Reworking a Nanobody Against a DUF4367 Domain-Containing Protein

The target is a DUF4367 domain-containing protein from the orb-weaving spider Araneus ventricosus, and the sequence shown may be only one domain of it. The binder is a nanobody, a single antibody domain of 120 residues that reaches its target mainly through three loops, CDR1, CDR2 and CDR3. The verdicts on binding given here derive from scores computed on the interfaces of predicted structures; nothing was measured in a laboratory.

Target sequence: MDISIEKLNANNYSTWKEDDKVVLREKGSWRIITEEEKVPNKLSGIEGEEVRTYQKLLKDYNLRKDRAYSVIYLSSEKEYRLLIAGIEDPVKAWKILEDVM

Starting nanobody sequence: QVQLVESGGGLVQPGGSLRLSCAASGFTLSSHTMSWVRQAPGEGFEWVSSIKPDGRVRDGDSAKGRFTTSRDDAKNTLYLQMSNLQPEDTGVYYCATPPQRSPGSSGMSWGQGTQVTVSS

Modelled complex:
């Protein structure tokens, strides 16, 4: 993580949320959190280069989704990490923290 | 000093109901987001539900349609009404809240938990 932000604690959710959005945007992951970017669709009947293009897009999407979870997890203090550790879905993790805070 | 004490757990058959209570002291419960969290044997923690200071309730997947979170401000007590309980609901149920006035504190305040066991 290239950017240092204060970890989520009981007193800083509003500031943490805005700082984390900035990090997530920098990683290209914020639109995955908001679900504005959807998982790439595989069109039926494609072969060869089109399959490779789809696989590349899916790999990139999955990498950025994993990065989003890592940002949220690592920017949270230990007790908040416990609430999201079993989920490993950044969309759900973000919502859980919003609903707890 | 913040204290949270859960009670109301027990053994119940599948399809049964329980009401859990969380008595709070040392703070006004309705001024904070309060959460129910559970831990099944050998598993990590799972967020169950939260109630906001304004009374809005947010349910996790496990609670939707079966569990109701409420509070009684006069008694400073949080409740979880559980219905249609199933074996996968077995675990220790905790109430929790972020600490508000502890200098340097970054964690949540937790109760000791109450055991819920659902077995056929």
């Amino acid at each position: 993580m290239d950017i240092s932000i204060e970890k989520l604690n009981a007193n800083n959710y509003s500031t943490w949320k805005e700082d984390d959005k900035v990090v997530l945007r920098e990683k290209g992951s914020w639109r995955i959190i908001t679900e504005e970017e959807k998982v790439p669709n595989k069109l039926s009947g494609i072969e060869g280069e089109e399959v490779r293009t789809y696989q590349k897009l899916l790999k990139d999407y999955n990498l950025r989704k994993d990065r989003a979870y890592s940002v949220i997890y690592l920017s949270s203090e230990k007790e908040y990490r416990l609430l999201i550790a079993g989920i490993e879905d950044p969309v759900k993790a973000w919502k859980i923290l919003e609903d707890v805070m | 000093q913040v204290q949270l004490v859960e009670s109301g757990g027990g053994l119940v058959q599948p399809g049964g109901s329980l009401r859990l209570s969380c008595a709070a002291s040392g703070f006004t419960l309705s001024s904070h987001t309060m959460s129910w969290v559970r831990q099944a044997p050998g598993e990590g923690f799972e967020w169950v539900s939260s109630i906001k200071p304004d009374g809005r309730v947010r349910d996790g997947d496990s609670a939707k349609g079966r569990f109701t979170t409420s509070r009684d401000d006069a008694k400073n007590t949080l409740y979880l009404q559980m219905s249609n309980l199933q074996p996968e609901d077995t675990g220790v149920y905790y109430c929790a809240t972020p600490p508000q006035r502890s200098p340097g504190s970054s964690g949540m305040s937790w109760g000791q938990g109450t055991q819920v066991t659902v077995s056929s």

Residues are numbered sequentially along each chain as shown, not by an antibody numbering scheme. The target's site combined helical residues, among them Glu79, Tyr80, Leu82, Leu83, Lys92, Ile96, Glu98, Asp99 and Val100, with loop residues Asn9, Ala10, Asn11, Glu77 and Met101. It therefore offered greasy surface next to acidic side chains and exposed backbone. In the starting model, the nanobody's framework residues Val37, Phe45 and Trp47 covered Leu83, Leu82 and the Ile96–Val100 stretch. CDR1 and CDR2 met the target around Glu98 to Met101, while CDR3 lay against Ala10, Tyr80, Val100 and Met101.

The first mutant carried Ser50→Thr + Arg58→Ser + Pro98→Ala. In the starting design, which was the first incumbent, CDR2 residue Ser50 hydrogen-bonded to the backbone of target Asp99, and Arg58, also in CDR2, formed a salt bridge with the Asp99 side chain. Pro98 in CDR3 packed against Ala10 and Met101. The mutant ranked far lower, and the incumbent stayed. None of the three new residues could be placed with confidence. Serine has no charge with which to replace arginine's salt bridge, a likely contributor, but the three mutations cannot be separated here.

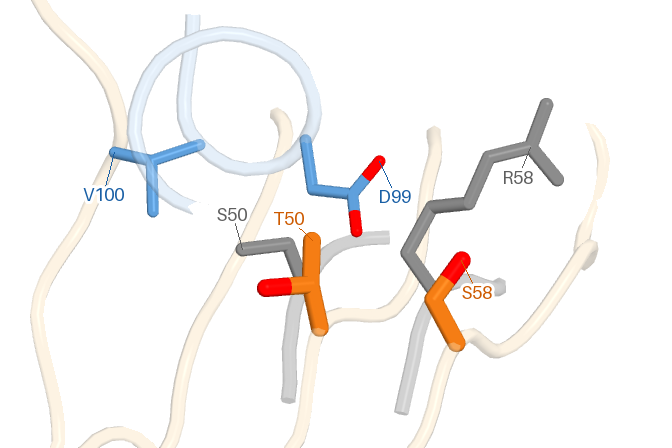
Arg58→Ser and Ser50→Thr near target residues Asp99 and Val100, with the old side chains in gray, the new ones in orange and the target in blue. Here and below, any dashes link polar atoms that lie close in one sampled model; the text goes by what most predictions agree on, which may be fewer bonds.

The next mutant was Thr33→Val + Lys52→Val. Thr33, in CDR1, packed on target Val100 and hydrogen-bonded to the backbone of Met101. Lys52, in CDR2, hydrogen-bonded to the backbone of Glu98 and Asp99 and lay along Asp99. This mutant also ranked far lower than the incumbent, which was kept, and the model gave no trustworthy placement for either valine. Valine's side chain cannot hydrogen-bond, so both polar links were probably forfeited.

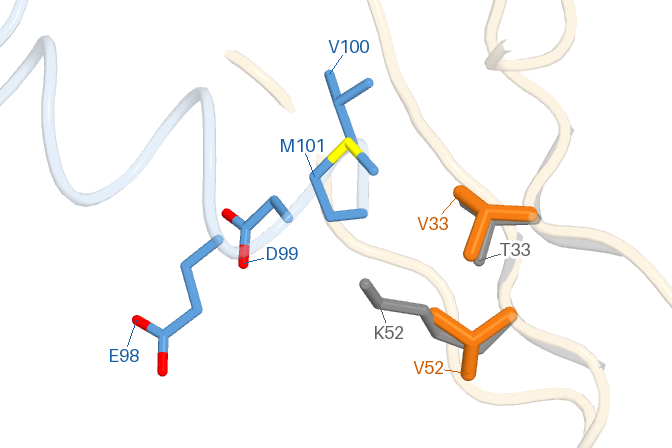
Thr33→Val and Lys52→Val, laid onto the earlier design's pose, with target residues Glu98, Asp99, Val100 and Met101.

Arg58→Ile then changed a single residue, the CDR2 arginine paired with target Asp99. The mutant ranked far lower, leaving the incumbent in place, and the isoleucine had no reliable position at the interface. Isoleucine is bulky but uncharged, so the likely cost was the attraction between arginine and the acidic Asp99. Because nothing else was altered, this drop does belong to position 58.

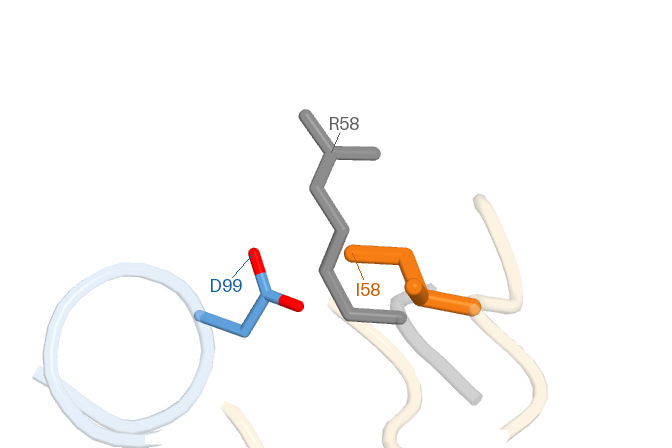
Arg58→Ile beside target residue Asp99.

Lys52→Leu was another single mutation, at the CDR2 lysine that engaged the Glu98 and Asp99 backbone. It ranked far lower, and the incumbent was unchanged. The predicted complex was again too uncertain to assign contacts to the leucine. Leucine is of fair size but has neither charge nor hydrogen-bonding ability, which suggests that bulk alone does not serve next to two acidic residues.

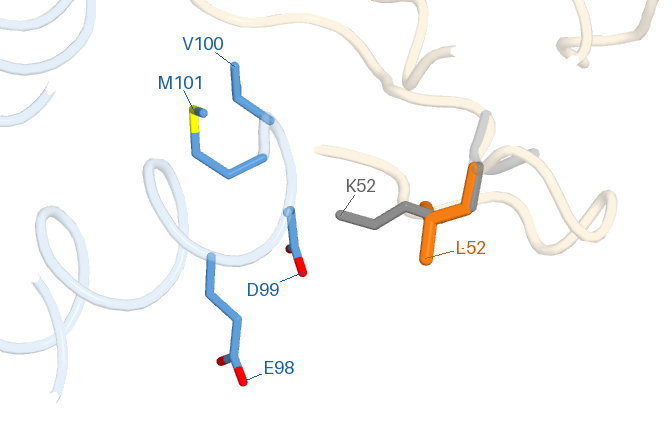
Lys52→Leu, laid onto the earlier design's pose, with target residues Glu98, Asp99, Val100 and Met101.

Gln100→Lys moved the focus to CDR3, where Gln100 had no lasting contact with the target. This mutant ranked higher and became the new incumbent, so Lys100 was carried forward. The lysine made only a glancing contact with target Asn11. So slight a touch does not really explain the gain, and its cause is best left open.

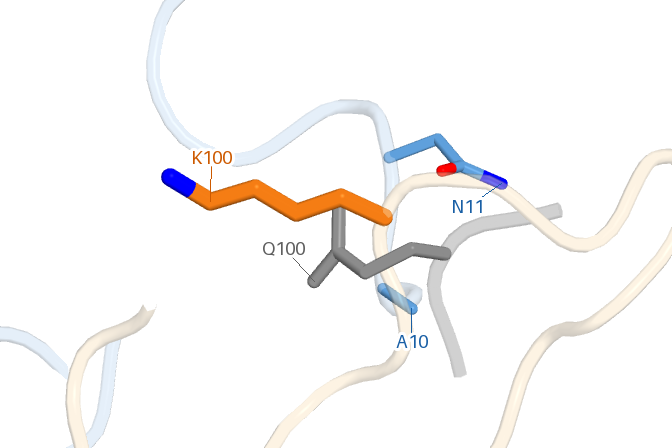
Gln100→Lys near target residues Ala10 and Asn11.

Ser50→Asn + Ser106→Ala came next. Ser50 still hydrogen-bonded to the backbone of Asp99, while Ser106, in CDR3, lightly touched Asn9, Ala10 and Tyr80. The mutant ranked far lower and was not kept. Neither new residue was confidently placed. Asparagine is polar, like serine, but larger, and extra size may have been a problem at position 50; the alanine's share is unknown.

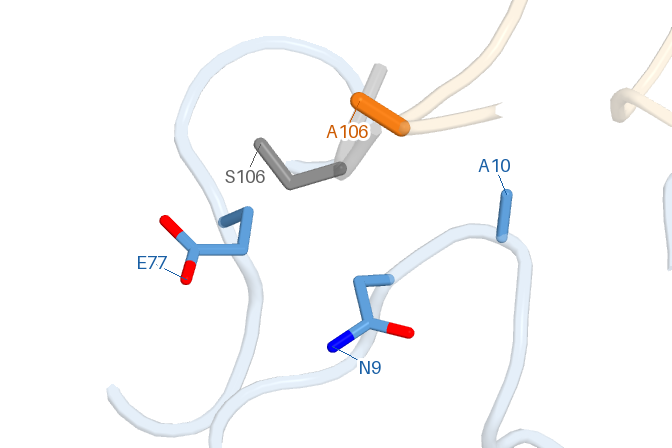
Ser106→Ala near target residues Asn9, Ala10 and Glu77.

The following mutant combined Lys52→Asp + Ser106→Thr + Gly107→Glu. Lys52 kept its contacts with Glu98 and Asp99, Ser106 its light ones, and Gly107 offered a backbone hydrogen bond to target Tyr80. The result ranked far lower, the incumbent held, and all three replacements lacked a dependable pose. Aspartate puts a negative charge where lysine had met acidic residues, so repulsion is a reasonable suspicion, though the two CDR3 mutations may have contributed.

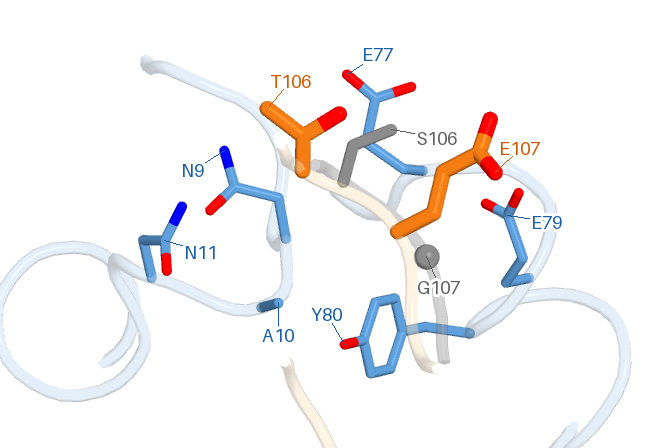
Ser106→Thr and Gly107→Glu near target residues Asn9, Ala10, Asn11, Glu77, Glu79 and Tyr80.

Lys52→Ala, made alone, trimmed the same lysine to a single methyl group. It ranked far lower, and the incumbent remained. No contact could be assigned to the alanine with any confidence. Like valine, leucine and aspartate before it, alanine lacks a positive charge, the simplest feature common to all four replacements at this position.

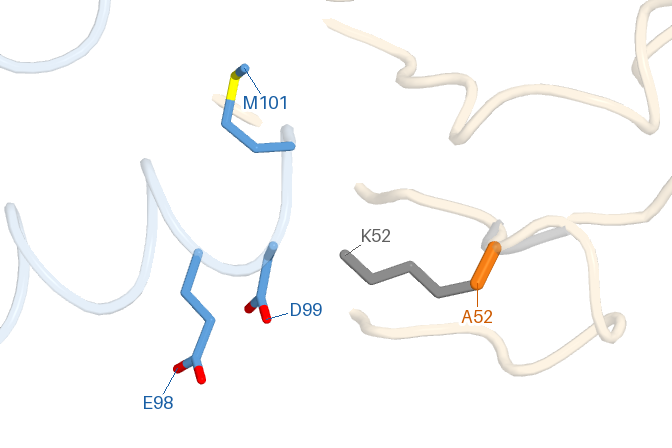
Lys52→Ala, laid onto the earlier design's pose, with target residues Glu98, Asp99 and Met101.

Ser50→Leu + Met108→Trp altered two loops at once. Ser50 held the Asp99 backbone, and Met108, in CDR3, packed on Tyr80, Leu83 and Val100 while its own backbone hydrogen-bonded to Glu79. This mutant ranked far lower, so the incumbent continued, and neither residue settled into a credible position. Leucine cannot replace serine's hydrogen bond, and tryptophan is much larger than methionine; either change could be responsible.

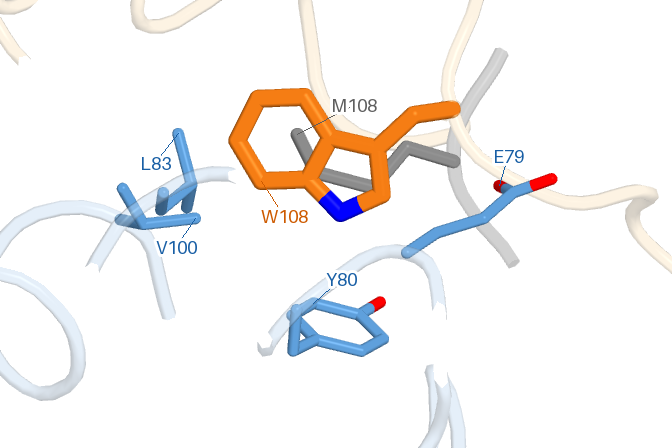
Met108→Trp near target residues Glu79, Tyr80, Leu83 and Val100.

Pro99→Arg + Ser106→His changed two CDR3 residues with modest contacts: Pro99 brushed Ala10 and Asn11, and Ser106 lightly met Asn9, Ala10 and Tyr80. The mutant ranked higher and became the incumbent, with Arg99 and His106 carried forward. His106 now packed on Asn9 and shared a backbone-to-backbone hydrogen bond with Ala10, whereas Arg99 only grazed Ala10. A backbone hydrogen bond from Ser105 to Asn11 was lost. The larger histidine may have helped by covering more of Asn9, but the pair was never separated.

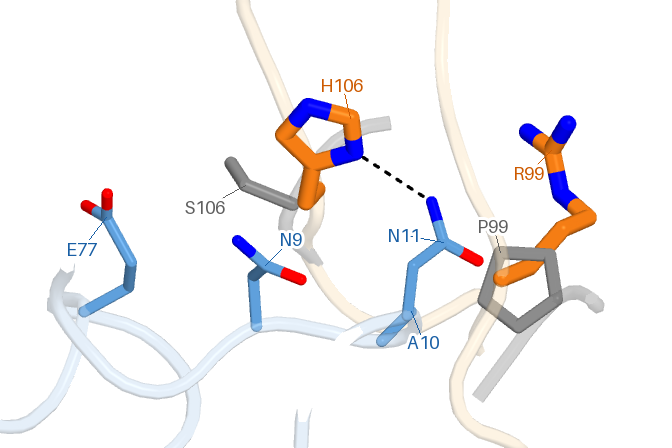
Ser106→His and Pro99→Arg near target residues Asn9, Ala10, Asn11 and Glu77.

Ser35→Trp replaced a small CDR1 residue that made slight contact with target Val100. It ranked far lower, and the incumbent was retained. The tryptophan could not be placed with confidence. Its bulk was probably too great for a spot that serine had filled with so little contact.

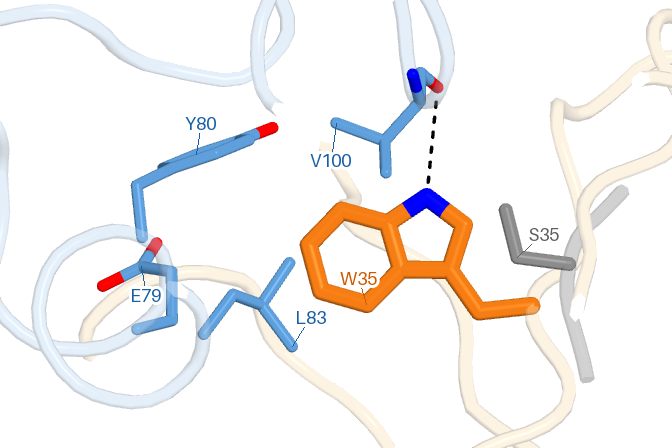
Ser35→Trp near target residues Glu79, Tyr80, Leu83 and Val100.

Ser35→Trp + His106→Tyr repeated that mutation and added a second, at the histidine packed on Asn9 and bonded through its backbone to Ala10. This mutant too ranked far lower, changing nothing in the incumbent, and both aromatic residues were left without a clear pose. Since Ser35→Trp had fallen just as badly alone, the result says almost nothing about tyrosine at position 106.

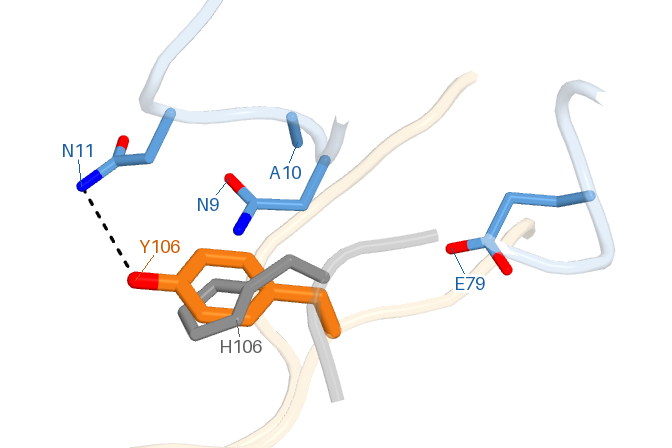
His106→Tyr near target residues Asn9, Ala10, Asn11 and Glu79.

Arg99→Met + Ser105→Asp + His106→Gly reworked CDR3 again. Arg99 only grazed Ala10, Ser105 had no stable contact, and His106 had the Asn9 and Ala10 contacts just described. The mutant ranked higher and became the incumbent, carrying Met99, Asp105 and Gly106. Gly106 kept the backbone pairing with Ala10 and added a backbone hydrogen bond to Glu79. Pro98 now packed on Tyr80, while Met108 lost its backbone bond to Glu79. Met99 and Asp105 made only marginal contact. Glycine's lack of a side chain may have let the loop sit closer, though credit cannot be divided among the three.

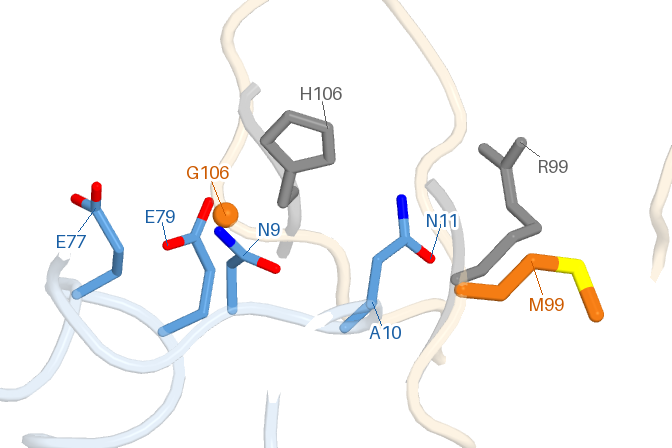
His106→Gly and Arg99→Met near target residues Asn9, Ala10, Asn11, Glu77 and Glu79.

Thr33→Asp + Asp105→Trp followed. Thr33 packed on Val100 and Met101 and hydrogen-bonded to the Met101 backbone; Asp105 lightly touched Glu79. The mutant ranked far lower and the incumbent stood, with neither new residue convincingly placed. Aspartate, like valine earlier, lacks threonine's neutral hydroxyl group, which may matter here, but the tryptophan could equally have done the damage.

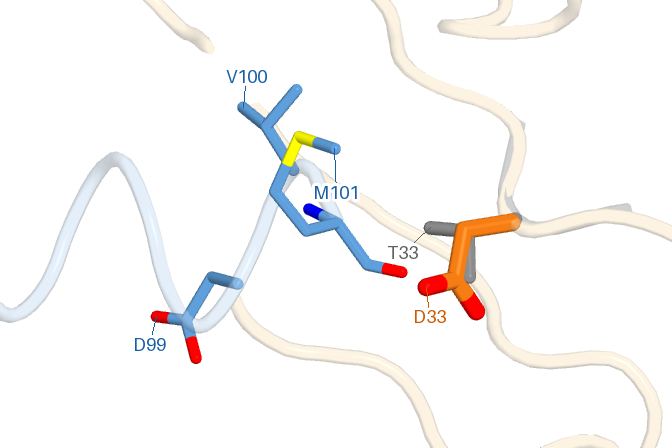
Thr33→Asp, laid onto the earlier design's pose, with target residues Asp99, Val100 and Met101.

Gly107→Val was a single mutation at the CDR3 glycine whose backbone hydrogen-bonded to Tyr80. It ranked lower, a plain drop rather than a collapse, and the incumbent was kept. The valine actually packed on Asn9 and Tyr80 and made backbone hydrogen bonds to Glu79 and Tyr80, and Met108 regained its bond to Glu79. Gly106, however, lost its backbone bonds to Ala10 and Glu79. The added side chain probably shifted the loop, trading one set of contacts for a less favorable one.

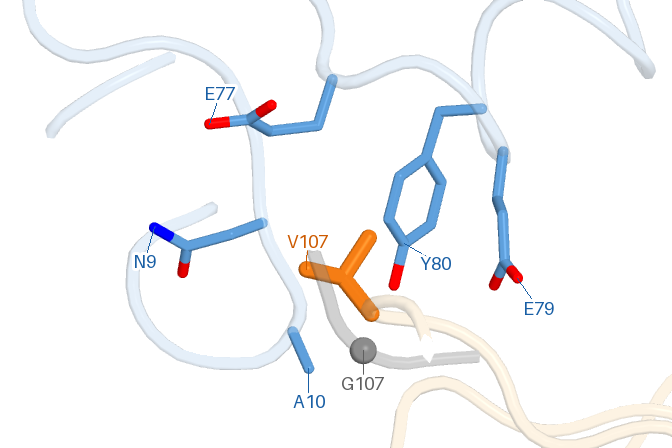
Gly107→Val near target residues Asn9, Ala10, Glu77, Glu79 and Tyr80.

Ser35→Arg returned to the CDR1 serine beside Val100. It ranked far lower, the incumbent was untouched, and the arginine had no confident position. Arginine and tryptophan differ in charge but are both much larger than serine, so size is the likelier common fault.

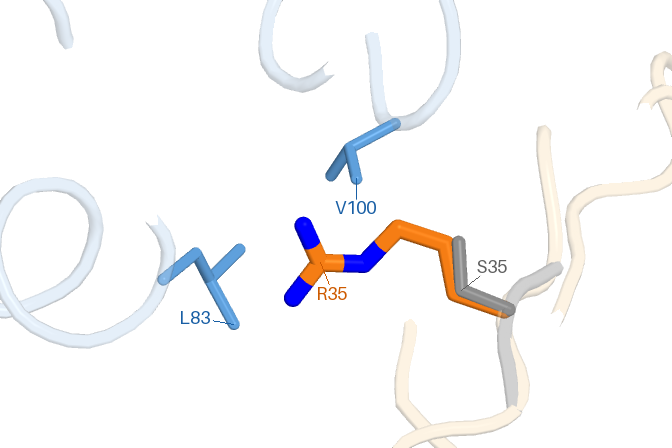
Ser35→Arg, laid onto the earlier design's pose, with target residues Leu83 and Val100.

The best design overall was therefore the mutant that introduced Met99, Asp105 and Gly106 on top of Lys100. It ranked far higher than the starting nanobody, and its interface was predicted with confidence.

Final nanobody sequence: QVQLVESGGGLVQPGGSLRLSCAASGFTLSSHTMSWVRQAPGEGFEWVSSIKPDGRVRDGDSAKGRFTTSRDDAKNTLYLQMSNLQPEDTGVYYCATPMKRSPGDGGMSWGQGTQVTVSS

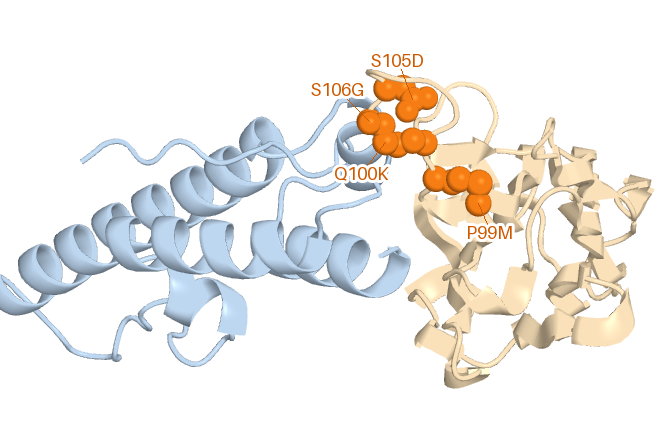
The whole final complex, with the target in pale blue, the nanobody in pale orange and the side chains that differ from the start as orange spheres.

What the predictions favor is a binder that holds the Glu98–Met101 stretch with polar and basic residues while a slim CDR3 lies along Ala10, Glu79 and Tyr80. Position 52 wants lysine: small, greasy and acidic replacements all ranked far lower, two of them as single mutations. Position 58 wants arginine beside Asp99, since isoleucine alone was costly, although the final model lists packing there and no longer a salt bridge. Position 35 should stay small. Serine at 50 and threonine at 33 also look worth keeping, with less certainty, because their replacements always came with other mutations. Val37, Phe45 and Trp47 supplied the greasy framework contacts and were never varied.

CDR3 was where change paid. Lysine at 100 was favored on its own, for reasons the contacts do not show. Position 106 accepted histidine and then glycine in combinations that ranked higher, apparently through backbone bonding more than any particular side chain. Glycine at 107 is best left alone, as valine there ranked lower even while gaining contacts of its own. What to avoid, then, is losing positive charge beside Glu98 and Asp99, crowding position 35, and adding bulk at position 107 that disturbs the backbone bonds of its neighbor.